The target is an RSE1/DDB1/CPSF1 first beta-propeller domain-containing protein from Rotaria, possibly just one domain of it: MAATNYVVTVQRPTQVTALATGYFTSSTELNLIVAKNTHFEIYIIGSEGLKLVKDVCLYGRINVLKCFRLTNMNKDVLFIFTNKYHGMILDCQKTDNDQYEILTKCHGLLKPVASAVTCVGGWTVTT

The starting binder is a nanobody, numbered sequentially along its chain rather than by an antibody scheme: DVQLQASGGGSVQAGGSLRLSCVASQNIVKNAVMGWYRQVPGSQRERVALIFEDVPEYAGSVEGRFTISRDNAKNSIYLQMNNLKPEDSAVYYCRAFLSGSYWGQGTQVTVSS

Co-folded model of the target and the binder:
Amino acid sequence: MAATNYVVTVQRPTQVTALATGYFTSSTELNLIVAKNTHFEIYIIGSEGLKLVKDVCLYGRINVLKCFRLTNMNKDVLFIFTNKYHGMILDCQKTDNDQYEILTKCHGLLKPVASAVTCVGGWTVTT
Amino acid sequence: DVQLQASGGGSVQAGGSLRLSCVASQNIVKNAVMGWYRQVPGSQRERVALIFEDVPEYAGSVEGRFTISRDNAKNSIYLQMNNLKPEDSAVYYCRAFLSGSYWGQGTQVTVSS
Repeated sequence: MAATNYVVTVQRPTQVTALATGYFTSSTELNLIVAKNTHFEIYIIGSEGLKLVKDVCLYGRINVLKCFRLTNMNKDVLFIFTNKYHGMILDCQKTDNDQYEILTKCHGLLKPVASAVTCVGGWTVTT
Repeated sequence: DVQLQASGGGSVQAGGSLRLSCVASQNIVKNAVMGWYRQVPGSQRERVALIFEDVPEYAGSVEGRFTISRDNAKNSIYLQMNNLKPEDSAVYYCRAFLSGSYWGQGTQVTVSS
């Protein structure tokens, strides 16, 4: 918890601070991911326009937002780094009823002096 | 009904530059996601760049060479294309995302060796 958030949380979080694209929700549908301060929105880019599929609130302001593809994967994961030095790697799974679940694969503090990262499912991150 | 008018295409030698423009018929550029796409014959249109509230996003193949920008007063977006390569030859389209999706007419870019 970096700063006293009373003043920050009273102000409206309104501005787009980062954009990313990638195949995050599936291997076939391109996403636009829009960071708005402490929130990010996930859209599918389709022929008819943008379809919002998820809005996610985080602890901290999003400084870095990037999709990338891991070896032997057919879709992307999402990396997020916040002003509270929290990094995370997120995956997205489509459920049987066409809902989307966001799964944290790794998370931790990525400070210059000391870092601690936790992963699930046999994933490992070296700082 | 939104209309988008793309212009600025032409022929250029490899390594050259072009600047594309897209003017919207309504005052939308300030509040819309806007972008540029391109298409070669026989392929689907591919995303080149998007812009939302002055935050850009680029396809990997053009990052560092192309710059998307907007001018809200002129209700326009631009694509500055530098260090052009023959593989950049395509018809370029602008696109706006509002309550739906709107496309401009294409403008041809041809880059010769």

The site has two parts. Target residues 14 to 21 run from a loop into a strand and face the binder's CDR2 and framework Arg47. Target residues 45 to 50 form a turn between strands and face CDR3. Nearby, the binder's CDR1 residue Val33 rests against target Leu32 and Leu50.

All structures and all effects of edits here come from computational prediction, not measurement. Each variant is built on the best design so far, called the reference, which at first is the starting binder. Residues belong to the binder unless marked as the target's.

## Variant 1: positions 50, 95 and 100

With Leu50→Pro in CDR2 and Arg95→Gly and Gly100→Met in CDR3, the nanobody is predicted to bind far worse. In the reference, Arg95 hydrogen-bonds to the backbone of target Gly46, while the other two residues only graze the target. The variant cannot be placed reliably. Glycine cannot replace arginine's side-chain bond, and proline may distort the binder's strand, but their effects cannot be separated.

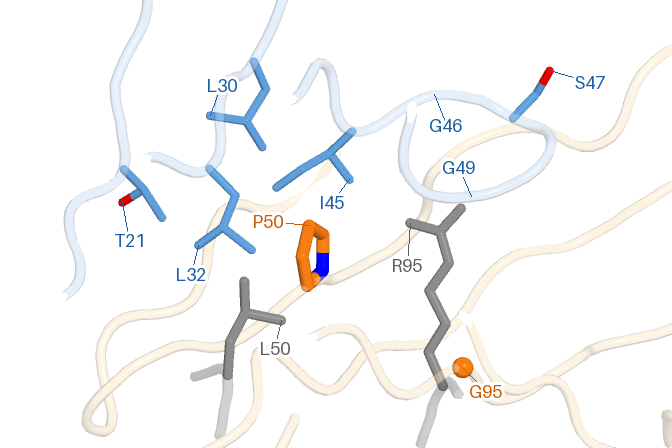
Arg95→Gly and Leu50→Pro near target Thr21, Leu32, Ile45 and Gly46, with old side chains gray, new ones orange and target residues blue. Throughout, dashed lines are the polar contacts of just the one model drawn; the discussion ignores those that don't recur across predictions.

## Variant 2: positions 53 and 57

Glu53→His and Glu57→Tyr, both in CDR2, are computed to be strongly unfavorable. In the reference, Glu53 hydrogen-bonds to the backbone of target Val16, and Glu57 lies along target Leu19, Ala20 and Thr21, hydrogen-bonding to the threonine. No dependable binding mode emerges for the variant. Bulky rings may be poor substitutes for these hydrogen-bond acceptors.

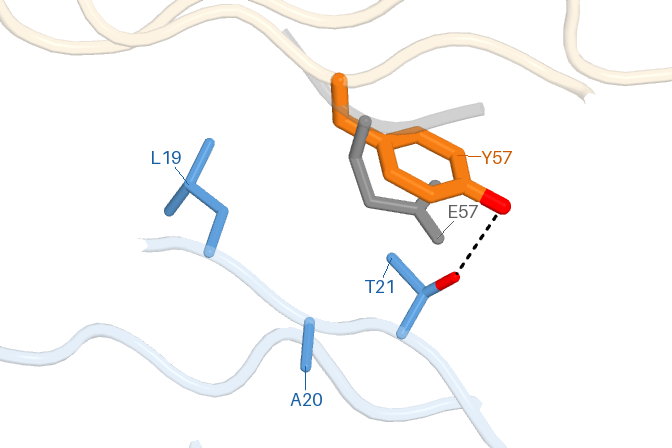
Glu57→Tyr beside target Leu19, Ala20 and Thr21.

## Variant 3: positions 53 and 56

Glu53→Asp and Pro56→Gly in CDR2 give a design predicted to bind better, and it becomes the reference. The shorter acid keeps both the contact and the backbone hydrogen bond with target Val16. Glycine, like proline before it, only brushes target Leu19. The contacts do not explain the gain, though a more flexible backbone might help CDR2 settle.

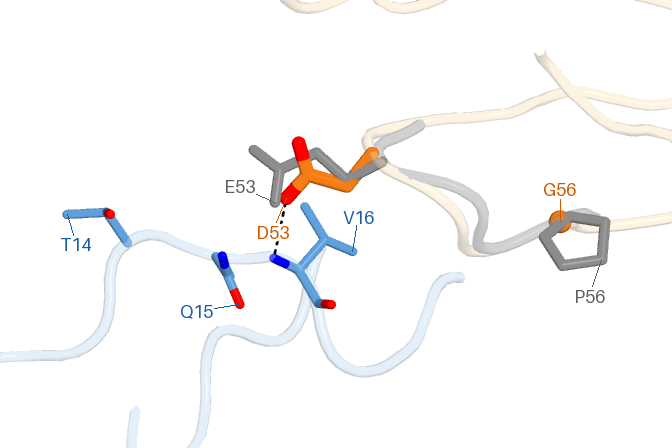
Glu53→Asp and Pro56→Gly, with target Thr14, Gln15 and Val16.

## Variant 4: positions 30 and 57

Lys30→Arg in CDR1 with Glu57→Asp is computed to be unfavorable. Neither residue at 30 holds a lasting contact. Asp57 keeps glutamate's interactions, adding a bond to the backbone of target Thr21 and a salt bridge to target Lys66. However, the binder shifts: Leu50 gains contact with target Thr21 as Arg47 stops resting against it, Val55 leaves target Thr17, and Arg95 loses its bond to target Gly46. These losses may outweigh the gains.

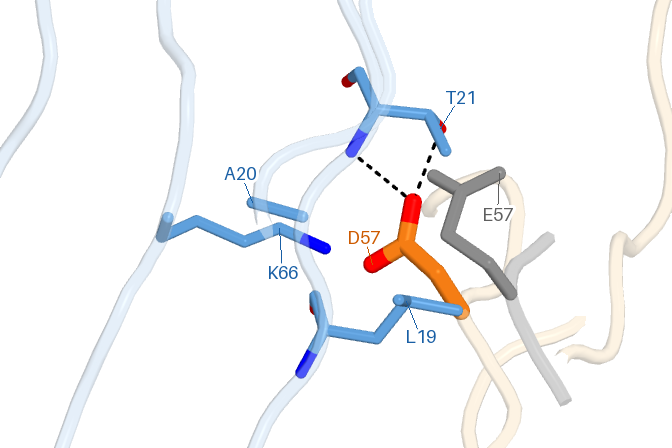
Glu57→Asp with target Leu19, Ala20, Thr21 and Lys66.

## Variant 5: positions 97 and 99

The CDR3 pair Phe97→Tyr and Ser99→His is predicted to bind much worse. Tyrosine covers target Ile45, Gly49 and Leu50 as phenylalanine does. Histidine loses serine's faint contact with target Glu48, and Arg95 gains a bond to the backbone of target Ser47. These small changes do not account for the drop, although a hydroxyl could be costly in this nonpolar patch.

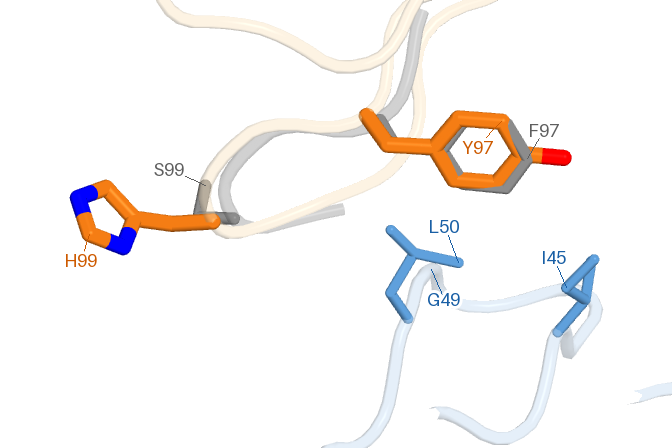
Phe97→Tyr and Ser99→His, with target Ile45, Gly49 and Leu50.

## Variant 6: positions 52, 53 and 99

Phe52→Leu and Asp53→Glu in CDR2, with Ser99→Gly in CDR3, are computed to be favorable, and all three enter the reference. Leucine meets the same hydrophobic cluster as phenylalanine, target Val16, Leu19 and Val34, so an aromatic ring appears unnecessary. The restored Glu53 keeps the bond to target Val16, and position 99 still just skims target Glu48. The contacts single out no edit as the cause.

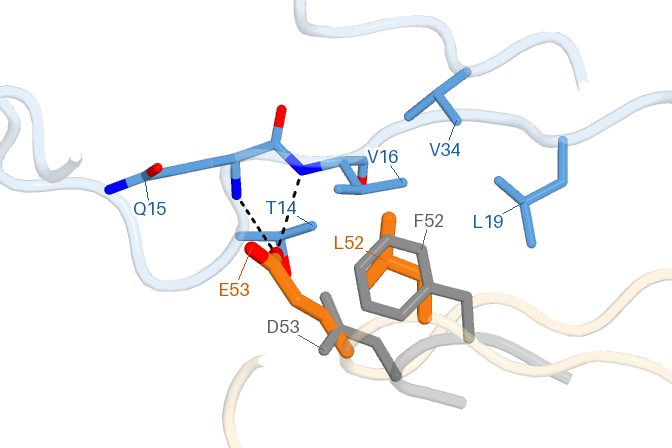
Phe52→Leu and Asp53→Glu near target Thr14, Gln15, Val16, Leu19 and Val34.

## Variant 7: positions 57 and 100

Glu57→Arg with Gly100→Pro is predicted to bind far worse. The model finds no trustworthy arrangement of the two proteins. Arginine replaces the acid that bonds to target Thr21 with a positive charge that target Lys66 might repel. Proline may also strain CDR3 where glycine passes lightly over target Glu48 and Gly49.

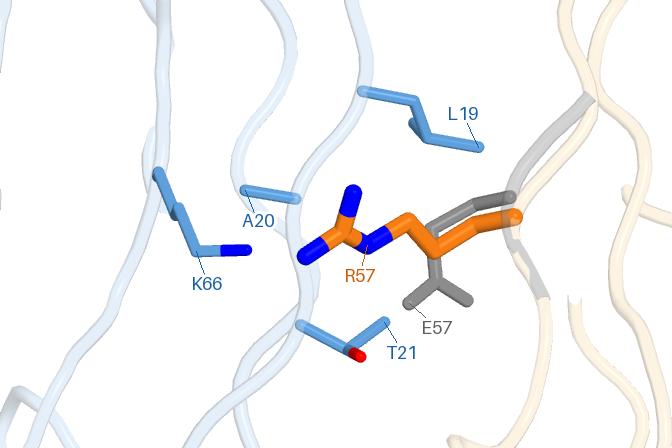
Glu57→Arg with target Leu19, Ala20, Thr21 and Lys66.

## Variant 8: positions 57 and 98

Combining Glu57→Asp with Leu98→Ala in CDR3 yields a design predicted to bind better, which becomes the reference. Aspartate still lies along target residues 19 to 21 and bonds to target Thr21. Position 98 has no stable contact before or after, so the contacts leave the gain unexplained. The same Glu57→Asp edit appears in variant 4, suggesting that the surrounding sequence matters.

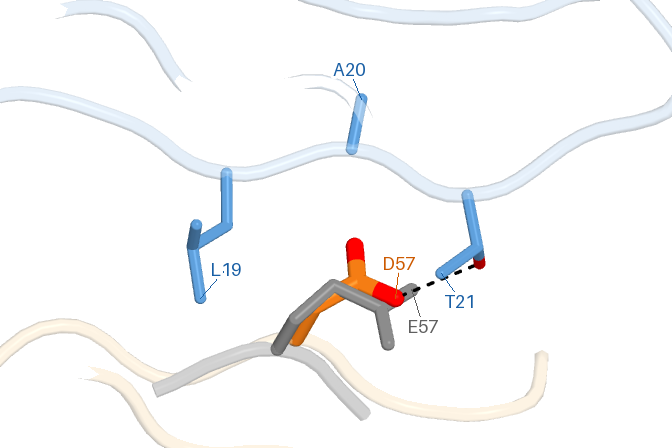
Glu57→Asp against target Leu19, Ala20 and Thr21.

## Variant 9: positions 95, 100 and 101

Arg95→Asn, Gly100→Glu and Ser101→Ala, all in CDR3, are computed to be very unfavorable. Asn95 loses the bond to target Gly46, probably being too short, and Glu100 makes no lasting contact. Ser101 lies against target Glu48 and shares a backbone-to-backbone hydrogen bond with it, whereas alanine only grazes it. The binder moves, bringing framework Tyr37, Arg45 and Arg47 against the target's turn, while Arg47 leaves target Thr21 and Val33 leaves target Leu32.

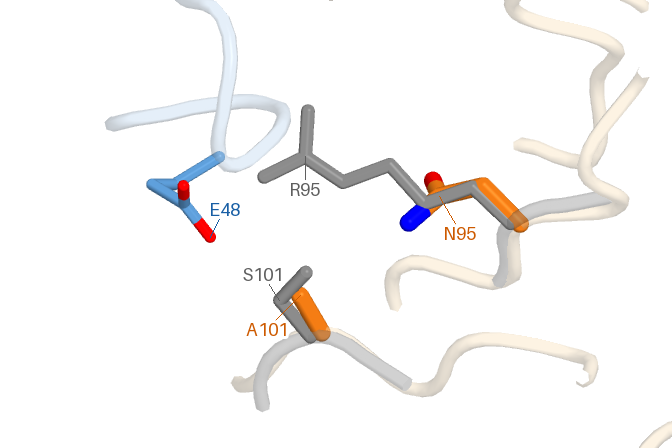
Ser101→Ala and Arg95→Asn with target Glu48, the old binder superimposed on the new pose.

## Variant 10: positions 100 and 101

With Gly100→Ala and Ser101→Leu, the design is predicted to bind much worse. Ala100 only brushes target Glu48. Leu101 touches target Ser47 and Gly49, but the backbone bond to target Glu48 disappears. Arg95 loses target Gly46 and Phe97 loses target Gly49, though Val55 gains target Thr17. A backbone bond needs no particular side chain, so these edits probably break it by changing how the loop sits.

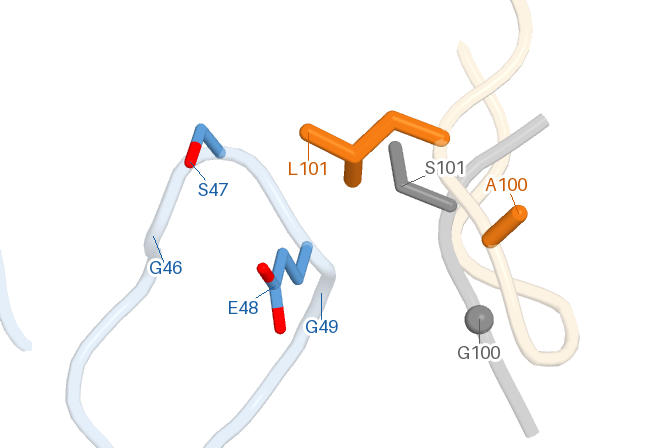
Ser101→Leu and Gly100→Ala beside target Gly46, Ser47, Glu48 and Gly49.

## Variant 11: positions 52, 97 and 100

Leu52→Ile, Phe97→Asn and Gly100→Leu together are computed to be strongly unfavorable. The variant's placement is too uncertain to give contacts. Small, polar asparagine seems a poor replacement for the ring covering target Ile45, Gly49 and Leu50. Altered branching at 52 or added bulk at 100 could also contribute.

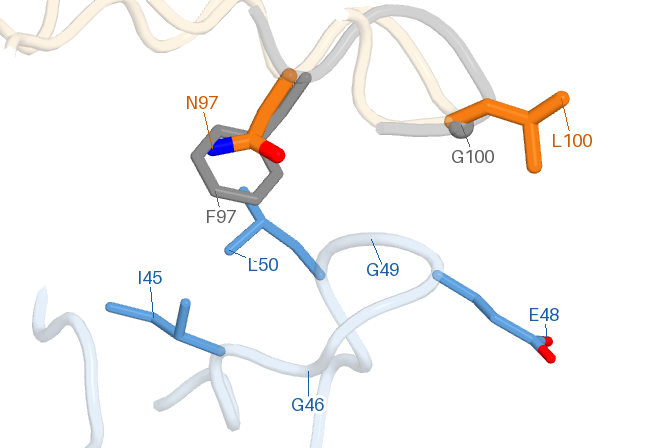
Gly100→Leu and Phe97→Asn, superimposed on the earlier design's pose, with target Ile45, Gly46, Glu48, Gly49 and Leu50.

## Variant 12: positions 33 and 95

Val33→Ile with Arg95→Gln is predicted to bind far worse. Isoleucine keeps valine's contacts with target Leu32 and Leu50 and also reaches target Tyr43, but glutamine loses the bond to target Gly46. As in variant 9, the binder shifts and framework residues meet the target's turn. Leu52 leaves target Leu19, and Asp57 loses target Ala20 and its bond to target Thr21. Arg95 may therefore help set the whole binder's orientation.

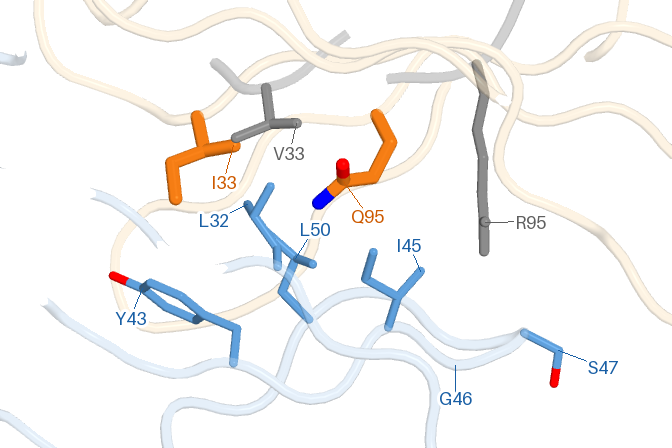
Val33→Ile and Arg95→Gln with target Leu32, Tyr43, Ile45, Gly46, Ser47 and Leu50.

## Variant 13: positions 57 and 97

The pairing of Asp57→Met and Phe97→Leu is computed to be highly unfavorable. Methionine lies along the same target strand but lacks the hydrogen bond to target Thr21. Leucine keeps target Gly49 and Leu50 but misses target Ile45. The binder shifts, and Ser101 loses its backbone bond to target Glu48, so both parts of the site give something up.

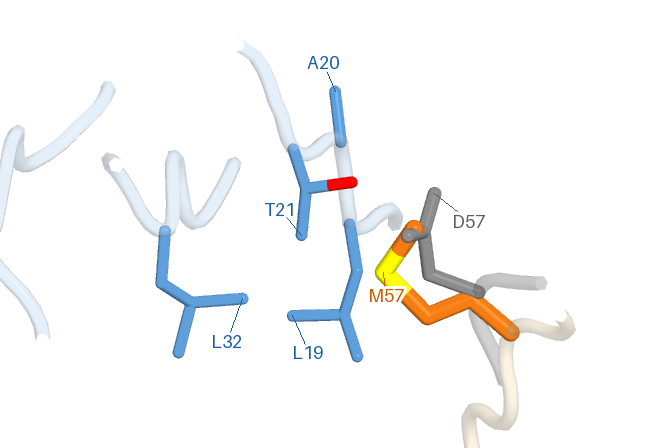
Asp57→Met near target Leu19, Ala20, Thr21 and Leu32.

## Variant 14: positions 53, 56 and 57

Glu53→Arg, Gly56→Glu and Asp57→Glu give a design predicted to bind worse. In the current reference, Glu53 lies against target Val16 and hydrogen-bonds to target Thr14 and the backbones of target Gln15 and Val16. Arginine bonds only to the backbone of target Thr14. Glu56 loses a faint touch on target Leu19, while Glu57 preserves aspartate's contacts. Position 53 is the likeliest cause, since arginine cannot accept bonds from backbone NH groups as a carboxylate can.

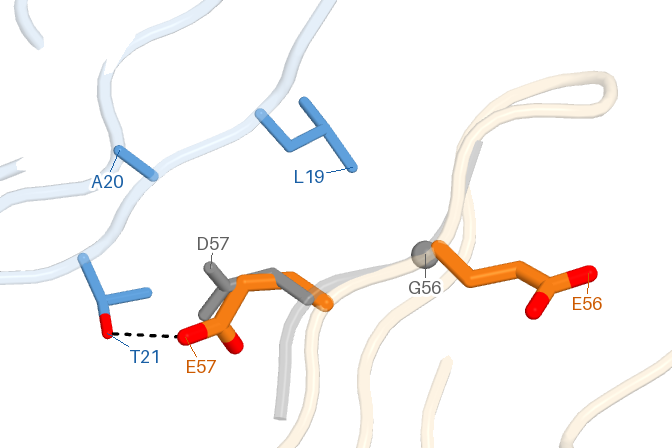
Asp57→Glu and Gly56→Glu, with target Leu19, Ala20 and Thr21.

## Variant 15: positions 57 and 100

Asp57→Val with Gly100→Tyr is computed to be unfavorable. Valine stays against target residues 19 to 21, but its side chain cannot hydrogen-bond to target Thr21. Tyrosine makes fuller contact with target Glu48 than glycine does, and Val55 gains target Thr17. The added contact apparently fails to offset the lost bond, the loss of glycine's flexibility, or both.

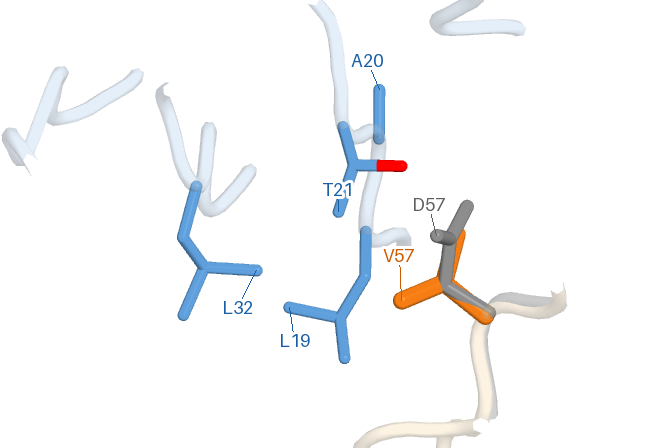
Asp57→Val near target Leu19, Ala20, Thr21 and Leu32.

## Variant 16: positions 53, 97 and 100

With Glu53→Thr, Phe97→Leu and Gly100→Gln, the nanobody is predicted to bind far worse. Threonine still touches target Val16 but forms none of glutamate's hydrogen bonds. Leu97 again misses target Ile45, suggesting that the broader ring is needed to span this patch. Gln100 only skims target Glu48.

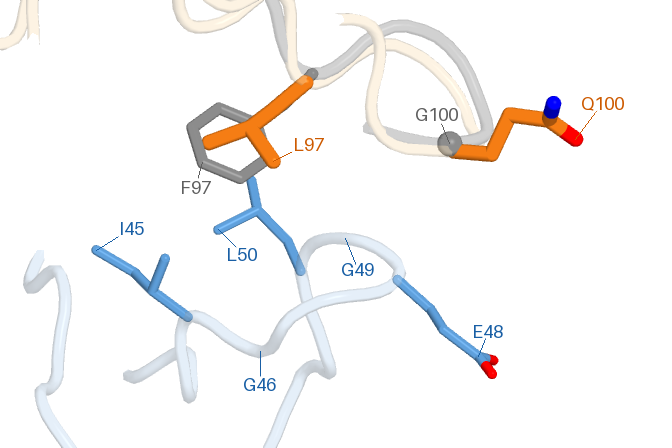
Phe97→Leu and Gly100→Gln with target Ile45, Gly46, Glu48, Gly49 and Leu50.

## Variant 17: positions 52 and 53

Leu52→Thr and Glu53→Arg are computed to be very unfavorable. The smaller, more polar threonine keeps target Val16 and Leu19 but no longer reaches target Val34. Arginine rests against target Val16 without hydrogen-bonding to the loop. The pair plausibly weakens both the hydrophobic fit and the polar anchoring of CDR2.

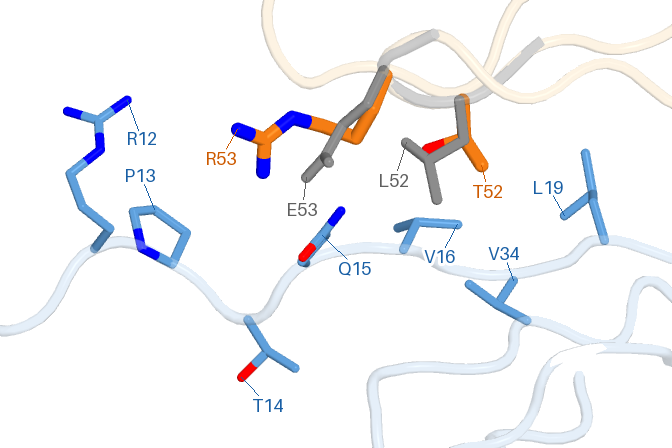
Leu52→Thr and Glu53→Arg with target residues 12 to 16, Leu19 and Val34.

## Variant 18: positions 53 and 57

Glu53→Gln with Asp57→Glu is predicted to bind about as well as the reference, which stays in place. Glutamine keeps the contact and backbone bond with target Val16 but drops the bonds to target Thr14 and Gln15. Glu57 retains the bond to target Thr21, and Val55 gains target Thr17. Accepting a hydrogen bond may thus matter more at 53 than carrying a charge.

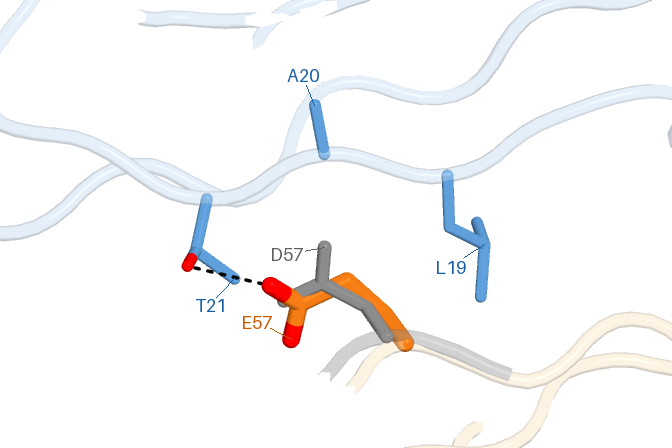
Asp57→Glu beside target Leu19, Ala20 and Thr21.

## The resulting design

The best design overall is variant 8: DVQLQASGGGSVQAGGSLRLSCVASQNIVKNAVMGWYRQVPGSQRERVALILEDVGDYAGSVEGRFTISRDNAKNSIYLQMNNLKPEDSAVYYCRAFAGGSYWGQGTQVTVSS

It differs from the start by Phe52→Leu, Pro56→Gly, Glu57→Asp, Leu98→Ala and Ser99→Gly. It is predicted to bind far better than the start, with a confidently modelled interface.

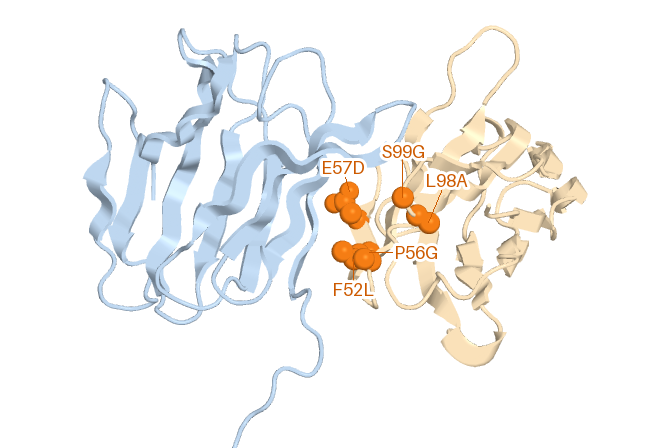
The whole final complex, with the target pale blue, the binder pale orange and side chains that differ from the start as orange spheres.

No edit appears alone, so the target's preferences are inferred from combinations. In CDR2, the predictions favor a sizeable hydrophobic residue at 52, such as leucine, to reach target Val16, Leu19 and Val34. They favor an acceptor at 53 for the backbone of target Val16 (glutamate, aspartate or glutamine) and an acid at 57 to bond with target Thr21. Val55 and Val33 supply further nonpolar contact, and framework Arg47 also bonds to target Thr21.

In CDR3, the predictions favor Arg95 for the backbone of target Gly46, Phe97 across target Ile45, Gly49 and Leu50, and Gly100 and Ser101 beside target Glu48. Small residues at 56, 98 and 99 accompany the gains without adding contacts. The predictions disfavor arginine at 53 or 57, nonpolar side chains at 57, shorter residues at 95, replacing Phe97 or Gly100, and new contacts that come at the expense of the hydrogen bonds to the target's backbone.